The target is acetaldehyde dehydrogenase from Actinomycetota.

Target sequence: MVDVPNRALITEAAAELLRTLQGRHGALMFHQSGGCCDGSSPMCYPDGEFLVGDRDVLLGTLDVGDADARSKGTFGVPVWISGSQFEAWKHTQLVIDVVPGRGGGFSLETPEGMRFLSRGRAYTEEENRLLDGDPPVTGSRYERGERPRDGGTHVVAEASDACPIPAARPAIAHS

Starting minibinder sequence: GRRTAYFDYEGPEGTVDVLFELDDDDEPTSAVATDLDDPGRRLRLSEKRAREIARRHARLFRDALRRAR

Structure prediction before any mutation:
Amino acid sequence: MVDVPNRALITEAAAELLRTLQGRHGALMFHQSGGCCDGSSPMCYPDGEFLVGDRDVLLGTLDVGDADARSKGTFGVPVWISGSQFEAWKHTQLVIDVVPGRGGGFSLETPEGMRFLSRGRAYTEEENRLLDGDPPVTGSRYERGERPRDGGTHVVAEASDACPIPAARPAIAHS
Amino acid sequence: GRRTAYFDYEGPEGTVDVLFELDDDDEPTSAVATDLDDPGRRLRLSEKRAREIARRHARLFRDALRRAR
């Protein structure tokens, strides 16, 4: 039996930066929107600063803490995505990576000279079937107190053979 | 009326509409920042971050206070 896959993962390089940001800013969150231009990067904010919409979707919660952070009560990092972007990407596992560069707007990595980015791994047919039976929590349901089955516990960071950044409609195309 | 002020600006954050909530001394207590290139991206900024924007854009903030009075 194959377990339901995590919808959001993070590379070790991105996790290292995220730990630095946690130490500096405390509790963090990600939000991935489907912005019209080059705005397909996931943005990192202090947790609660982004106003999660009713149709936004919680993909999962990342645990990037080391052993010392875990023993002191680590902070999970929720990963939100806009509802429309979820519909476009729901068959692809989101893998948050990082590269040198200029981060987006209010995103916390920007002063570090780094930019988070989204990579994708296509789910298998069986994984898609399992995910259809395990719908994620929406912003409206979350506001009413609903939580993921694991209670928002941490998702272990994994390095993967994720593909290049998934195409955002139609902001990536040069046509 | 309401104890708010707002303006649009261009900065390293992009093109942003910021709506400040003000105390009785016309100092920001919070703000809602909206990315005009992606309006679904809205933030409720802390007092500290709201004050930083007001200081960085002092002329726009002063003009917005005049409009609100």

Every structure and binding outcome here comes from computation rather than experiment.

## Variant 1: R49I

Binder R49, on the helix, forms a salt bridge with target E49 and a hydrogen bond to the backbone of target F106. With R49I, predicted target engagement falls far below that of the starting design. No reliable binding pose emerges, probably because isoleucine can supply neither polar interaction.

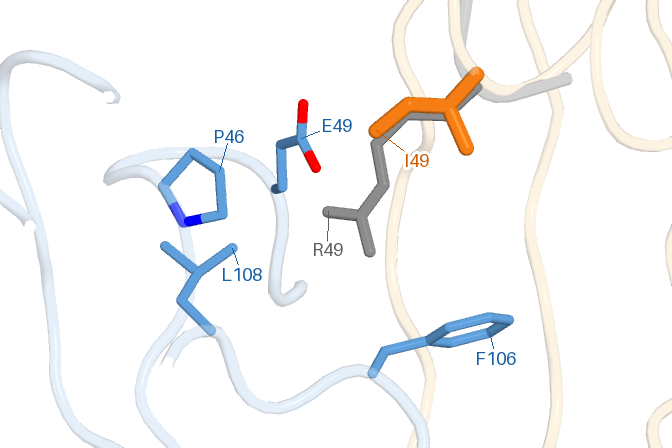
R49I, with the old side chain in gray, the new one in orange, and target P46, E49, F106 and L108 in blue. Each close-up shows one of several predicted models, with close polar atoms joined by dashes; the discussion ignores those that don't recur across predictions.

## Variant 2: D37G

Binder D37 sits in a loop with no consistent target contact. The computed verdict on D37G is roughly neutral, and the starting design stays. The glycine only grazes target C36, so little seems to be gained or lost.

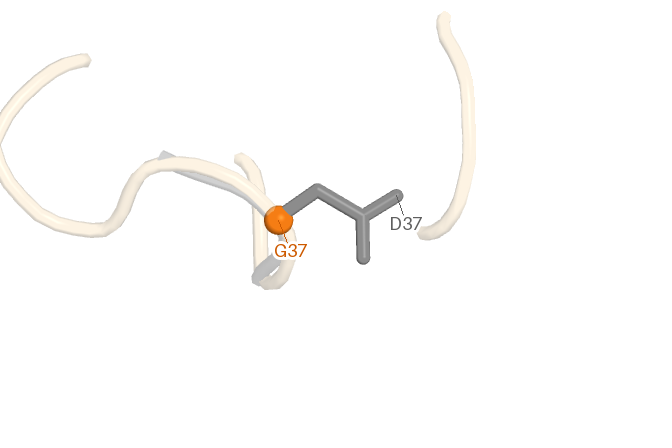
D37G, with no target residue close enough to draw.

## Variant 3: E13F/A33W/R42V/L45F

Binder E13, A33 and L45 all touch target F106, while binder R42 pairs its backbone with target L51. Together, the four changes sharply decrease predicted affinity. The binder cannot be placed with confidence. Three new aromatic side chains may overcrowd target F106, though no single change can be blamed.

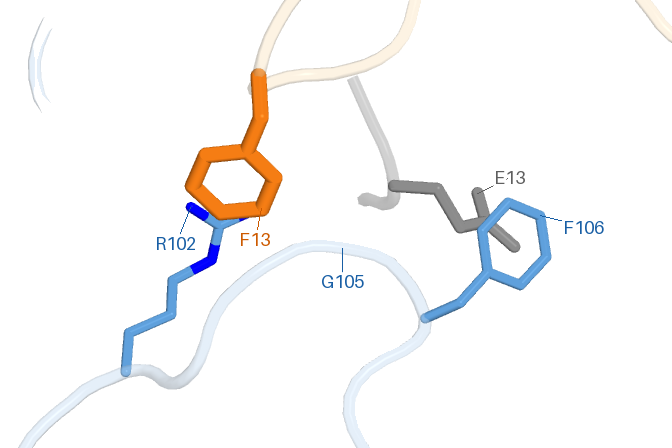
E13F laid onto the earlier pose, near target R102, G105 and F106.

## Variant 4: D37G/R41E/R44P/R49E

Alongside the D37 loop change, three binder arginines are replaced: R41 hydrogen-bonds to target S33, R44 pairs backbones with target E49, and R49 forms the salt bridge. This variant is expected to leave the binder much less able to bind, and it has no dependable pose. Proline lacks a backbone NH for strand pairing, and glutamate at binder position 49 would face a like charge. Either could contribute.

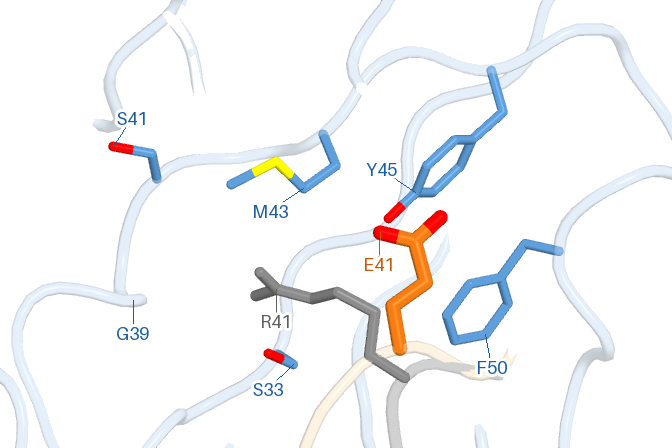
R41E laid onto the earlier pose, near target S33, M43, Y45 and F50.

## Variant 5: E13L

Binder E13 lies in a loop against target G105 and F106. E13L greatly improves predicted engagement and becomes the running best.

The leucine itself only brushes target G35 and G39, but the pose shifts: binder Y9 now meets target F106, and binder R49 reaches target P46 and L108. The gain may owe more to this repositioning than to the leucine's own contacts.

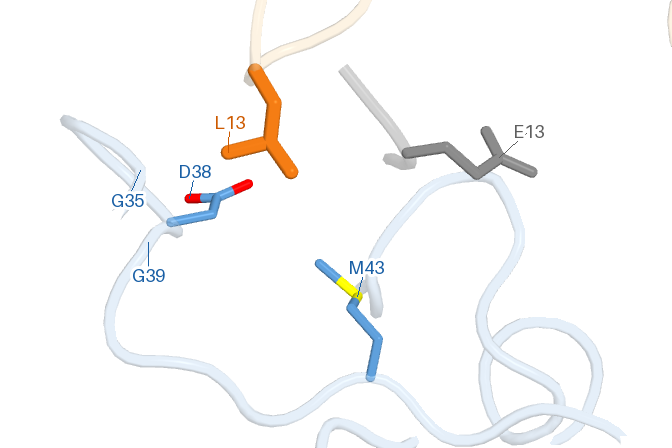
E13L, with the old binder laid onto the new pose, near target G35, D38, G39 and M43.

## Variant 6: R41A

In the running best, binder R41 on the fourth strand rests against target F50. R41A is computed to be about neutral and is not carried forward. Alanine still meets target F50 and adds target C36, while binder R49 loses target L108. The long, charged side chain appears dispensable in this pose.

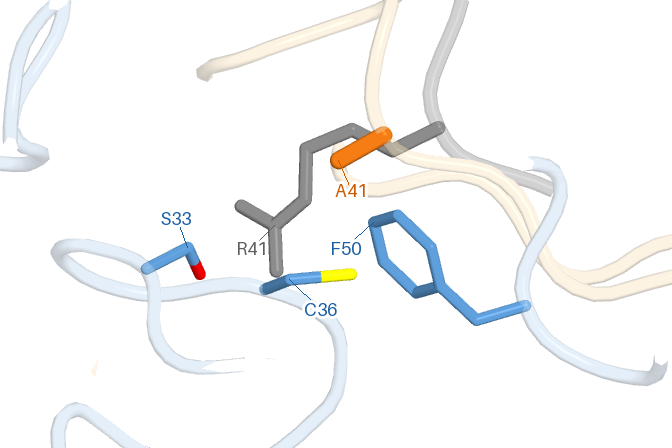
R41A beside target S33, C36 and F50.

## Variant 7: A33E

Binder A33, on the third strand, touches target F106 with its methyl group. A33E decreases modelled affinity by a wide margin, leaving no convincing pose. A larger, charged side chain probably fits poorly against the phenyl ring, which cannot compensate for the water a carboxylate must shed.

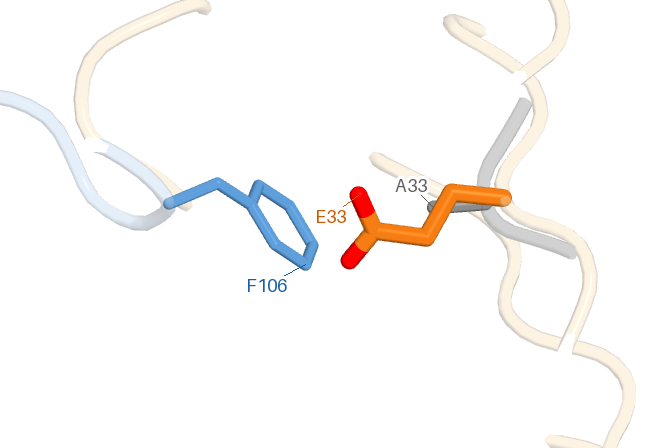
A33E laid onto the earlier pose, beside target F106.

## Variant 8: L13S

Binder L13 makes only glancing contact with target G35 and G39. L13S is predicted to leave the binder less able to bind, so leucine stays. Serine holds no consistent contact and may be too short to reach the target from this loop.

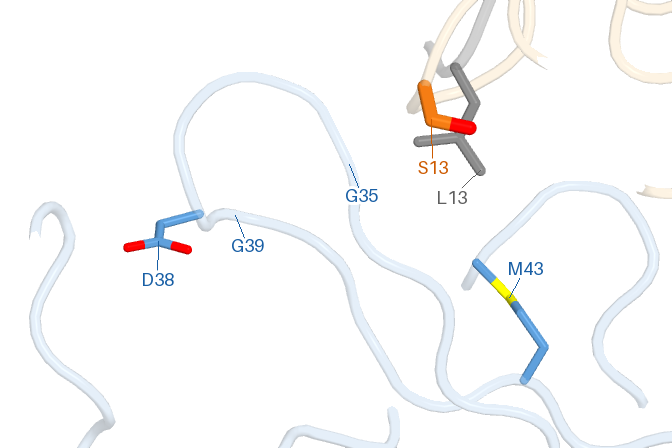
L13S near target G35, D38, G39 and M43.

## Variant 9: L43Y

Binder L43, on the fourth strand, nestles among target Y45, E49, F50 and F106. With L43Y, predicted engagement drops steeply relative to the running best, and the binding pose becomes uncertain. This largely aromatic cluster seems to have room for leucine but not for a rigid ring tipped with a hydroxyl.

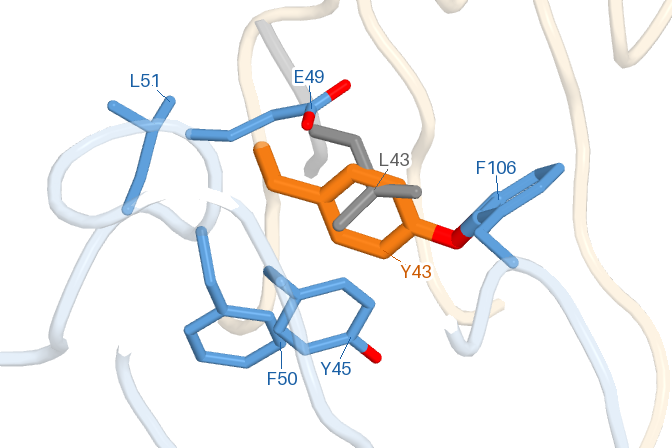
L43Y among target Y45, E49, F50, L51 and F106.

## Variant 10: T34S

Binder T34, on the third strand, has no stable contact with the target. The computed verdict on T34S is destabilizing for binding, and threonine stays. Serine makes no stable contact either, while binder L13 and D35 pick up target G34 and G35, respectively. These contacts do not explain the decline.

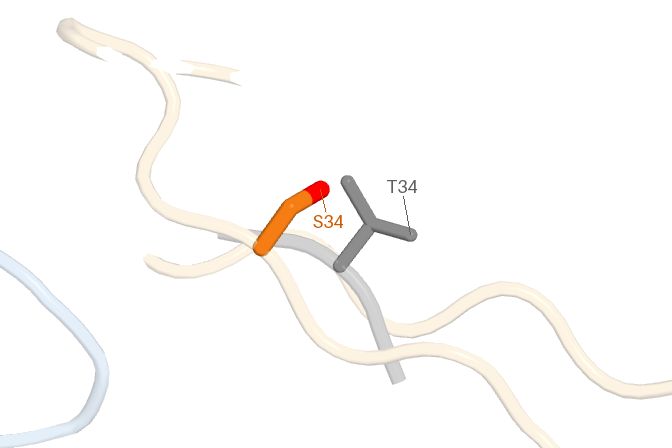
T34S, with no target residue near enough to show.

## Variant 11: V16W

Binder V16, on the second strand, leans against target F106. V16W increases predicted affinity, making E13L/V16W the running best.

Tryptophan keeps that contact, and its broad ring probably covers more of the phenylalanine. Neighboring contacts may help too: binder Y9 gains a hydrogen bond to the backbone of target G105, binder P12 meets target G104, and binder L13 meets target M43.

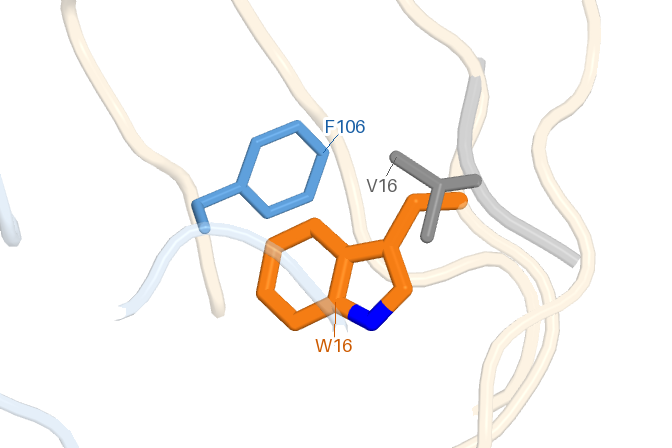
V16W beside target F106.

## Variant 12: L45K

Binder L45, on the fourth strand, lies against target E49. L45K is expected to leave the binder far less able to bind, and no trustworthy pose appears. Although lysine could in principle pair with the glutamate, it may instead disturb the nonpolar surface near target F106 or repel binder R49.

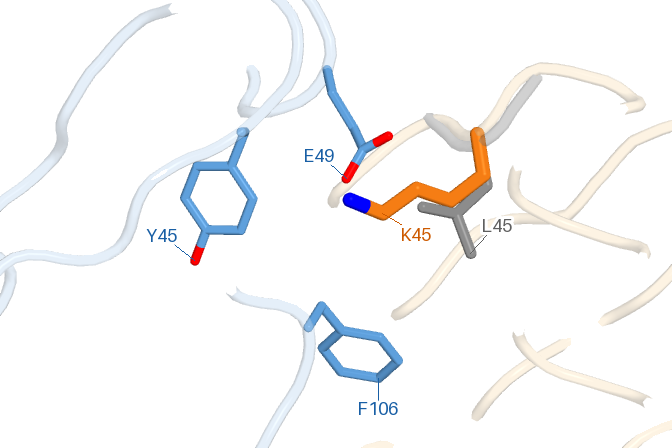
L45K laid onto the earlier pose, near target Y45, E49 and F106.

## Variant 13: L13E

Binder L13 now touches target M43, and L13E restores the starting residue. Predicted engagement is comparable to the running best, which keeps its leucine.

Glutamate contacts target M43, G104 and F106 and hydrogen-bonds to the backbone of target G105 and F106. Leucine's large advantage in variant 5 has disappeared with W16 present, suggesting that the preference here depends on the surrounding residues.

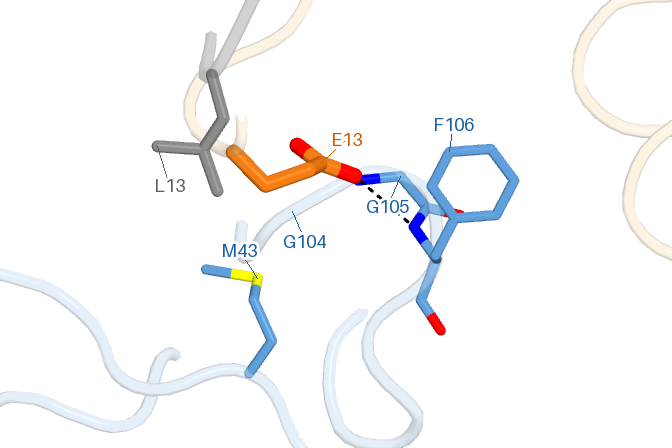
L13E beside target M43, G104, G105 and F106.

## Variant 14: W16I/V18F/R42Y/R44N

Binder W16 and V18 both touch target F106, while binder R42 and R44 pair backbones with target L51 and E49. These changes greatly decrease modelled affinity and leave the pose unresolved. Reshaping the surface around target F106 or disturbing the strand pairing could be responsible, but the effects cannot be separated.

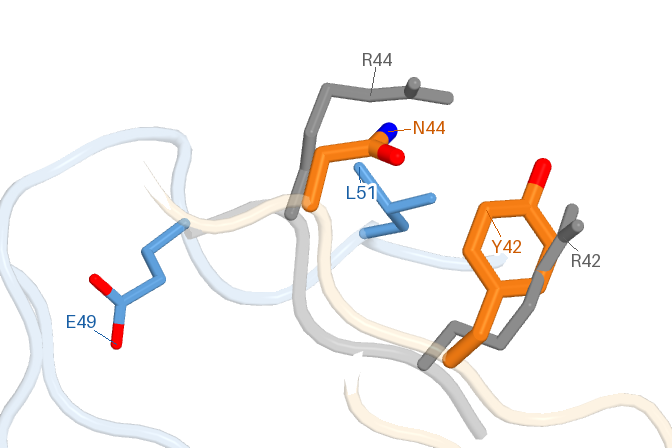
R42Y and R44N laid onto the earlier pose, beside target E49 and L51.

## Variant 15: G11T/L13E/L36K/I53L

Binder G11, on the first strand, and L36, in a loop, have no consistent target contact. Binder L13 touches target M43, and I53 on the binder's helix touches target F106. The combination is computed to stabilize binding, and all four changes enter the running best.

In a shifted pose, T11 meets target G105 and F106, and E13 hydrogen-bonds to their backbone. Binder L53 and L45 both touch target F106, while K36 makes no stable contact. Binder Y9 loses target G105, and binder V18 loses target F106. Threonine's added surface is a plausible contributor, given that L13E alone is about neutral, but no variant isolates it.

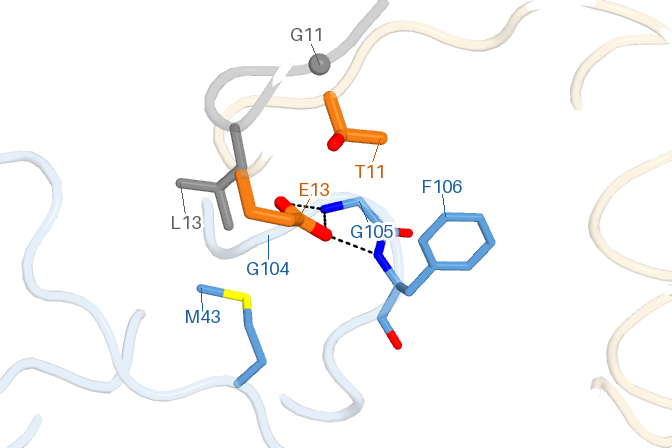
L13E and G11T beside target M43, G104, G105 and F106.

## Variant 16: E13A

Binder E13 rests against target M43 and G104 and hydrogen-bonds to the backbone of target G105 and F106. E13A is predicted to leave the binder less able to bind, so glutamate stays. Alanine merely skims target D38 and M43. It likely offers neither glutamate's hydrogen bonds nor leucine's reach.

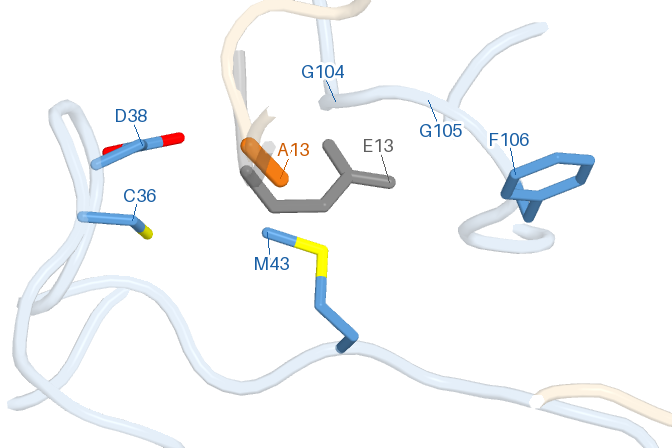
E13A near target D38, M43, G104, G105 and F106.

## Variant 17: P12D/E13Y/T15V/A50L

In the binder's loop, P12 grazes target G103 and G105, and E13 hydrogen-bonds to the target backbone. Binder T15, on the second strand, and A50, on the helix, have no consistent contact. With all four changed, predicted engagement is reduced and the running best stands.

Binder D12 forms a salt bridge with target R102, and Y13 hydrogen-bonds to target S41 while touching target M43 and G104. Binder R49 gains target P46, and binder V15 and L50 add no stable contacts. The new interactions may not repay the loss of glutamate's hydrogen bonds, though any of the changes could be involved.

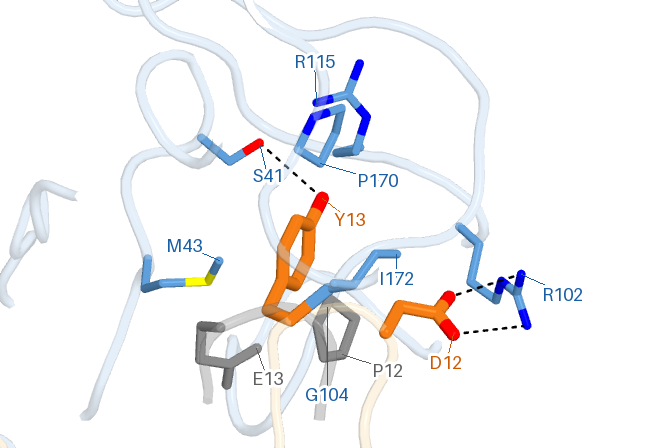
E13Y and P12D near target S41, M43, R102 and G104.

## What this target wants

The best design overall is variant 15, which differs from the start by G11T/V16W/L36K/I53L. It is predicted to bind far better than the starting design, with a confidently modelled interface.

Final sequence: GRRTAYFDYETPEGTWDVLFELDDDDEPTSAVATDKDDPGRRLRLSEKRARELARRHARLFRDALRRAR

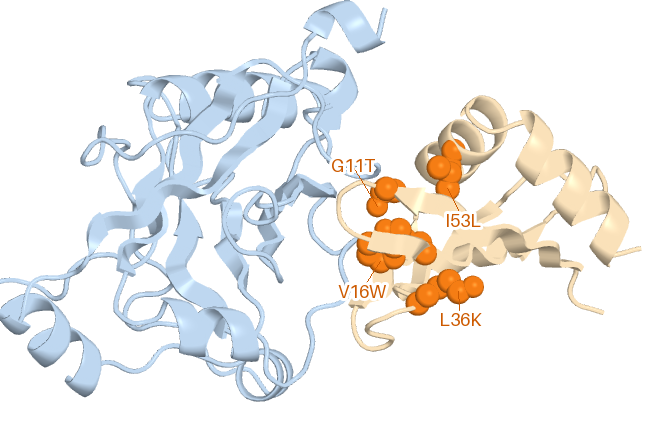
The final complex, with the target in pale blue, the binder in pale orange, and side chains that differ from the start as orange spheres.

The predictions favor a mostly nonpolar cradle around target F106, formed by binder Y9, T11, W16, A33, L43, L45 and L53. Size matters within it: tryptophan outperforms valine at 16, while the favored designs keep alanine at 33 and leucine at 43 and 45. Charged replacements at 33 or 45 and tyrosine at 43 fare very poorly.

They also favor keeping the polar framework beside that cradle. Binder R42 and R44 pair backbones with target L51 and E49, so strand-compatible residues look safest there, although neither position is changed alone. Arginine suits binder position 49, where it links target E49 to the backbone of target F106.

At binder position 13, the predictions favor leucine or, with W16 present, a glutamate that hydrogen-bonds to the target's glycine-rich loop. Short side chains such as serine and alanine do worse. Binder positions 37 and 41 look more forgiving, each accepting a smaller residue with little change in predicted binding.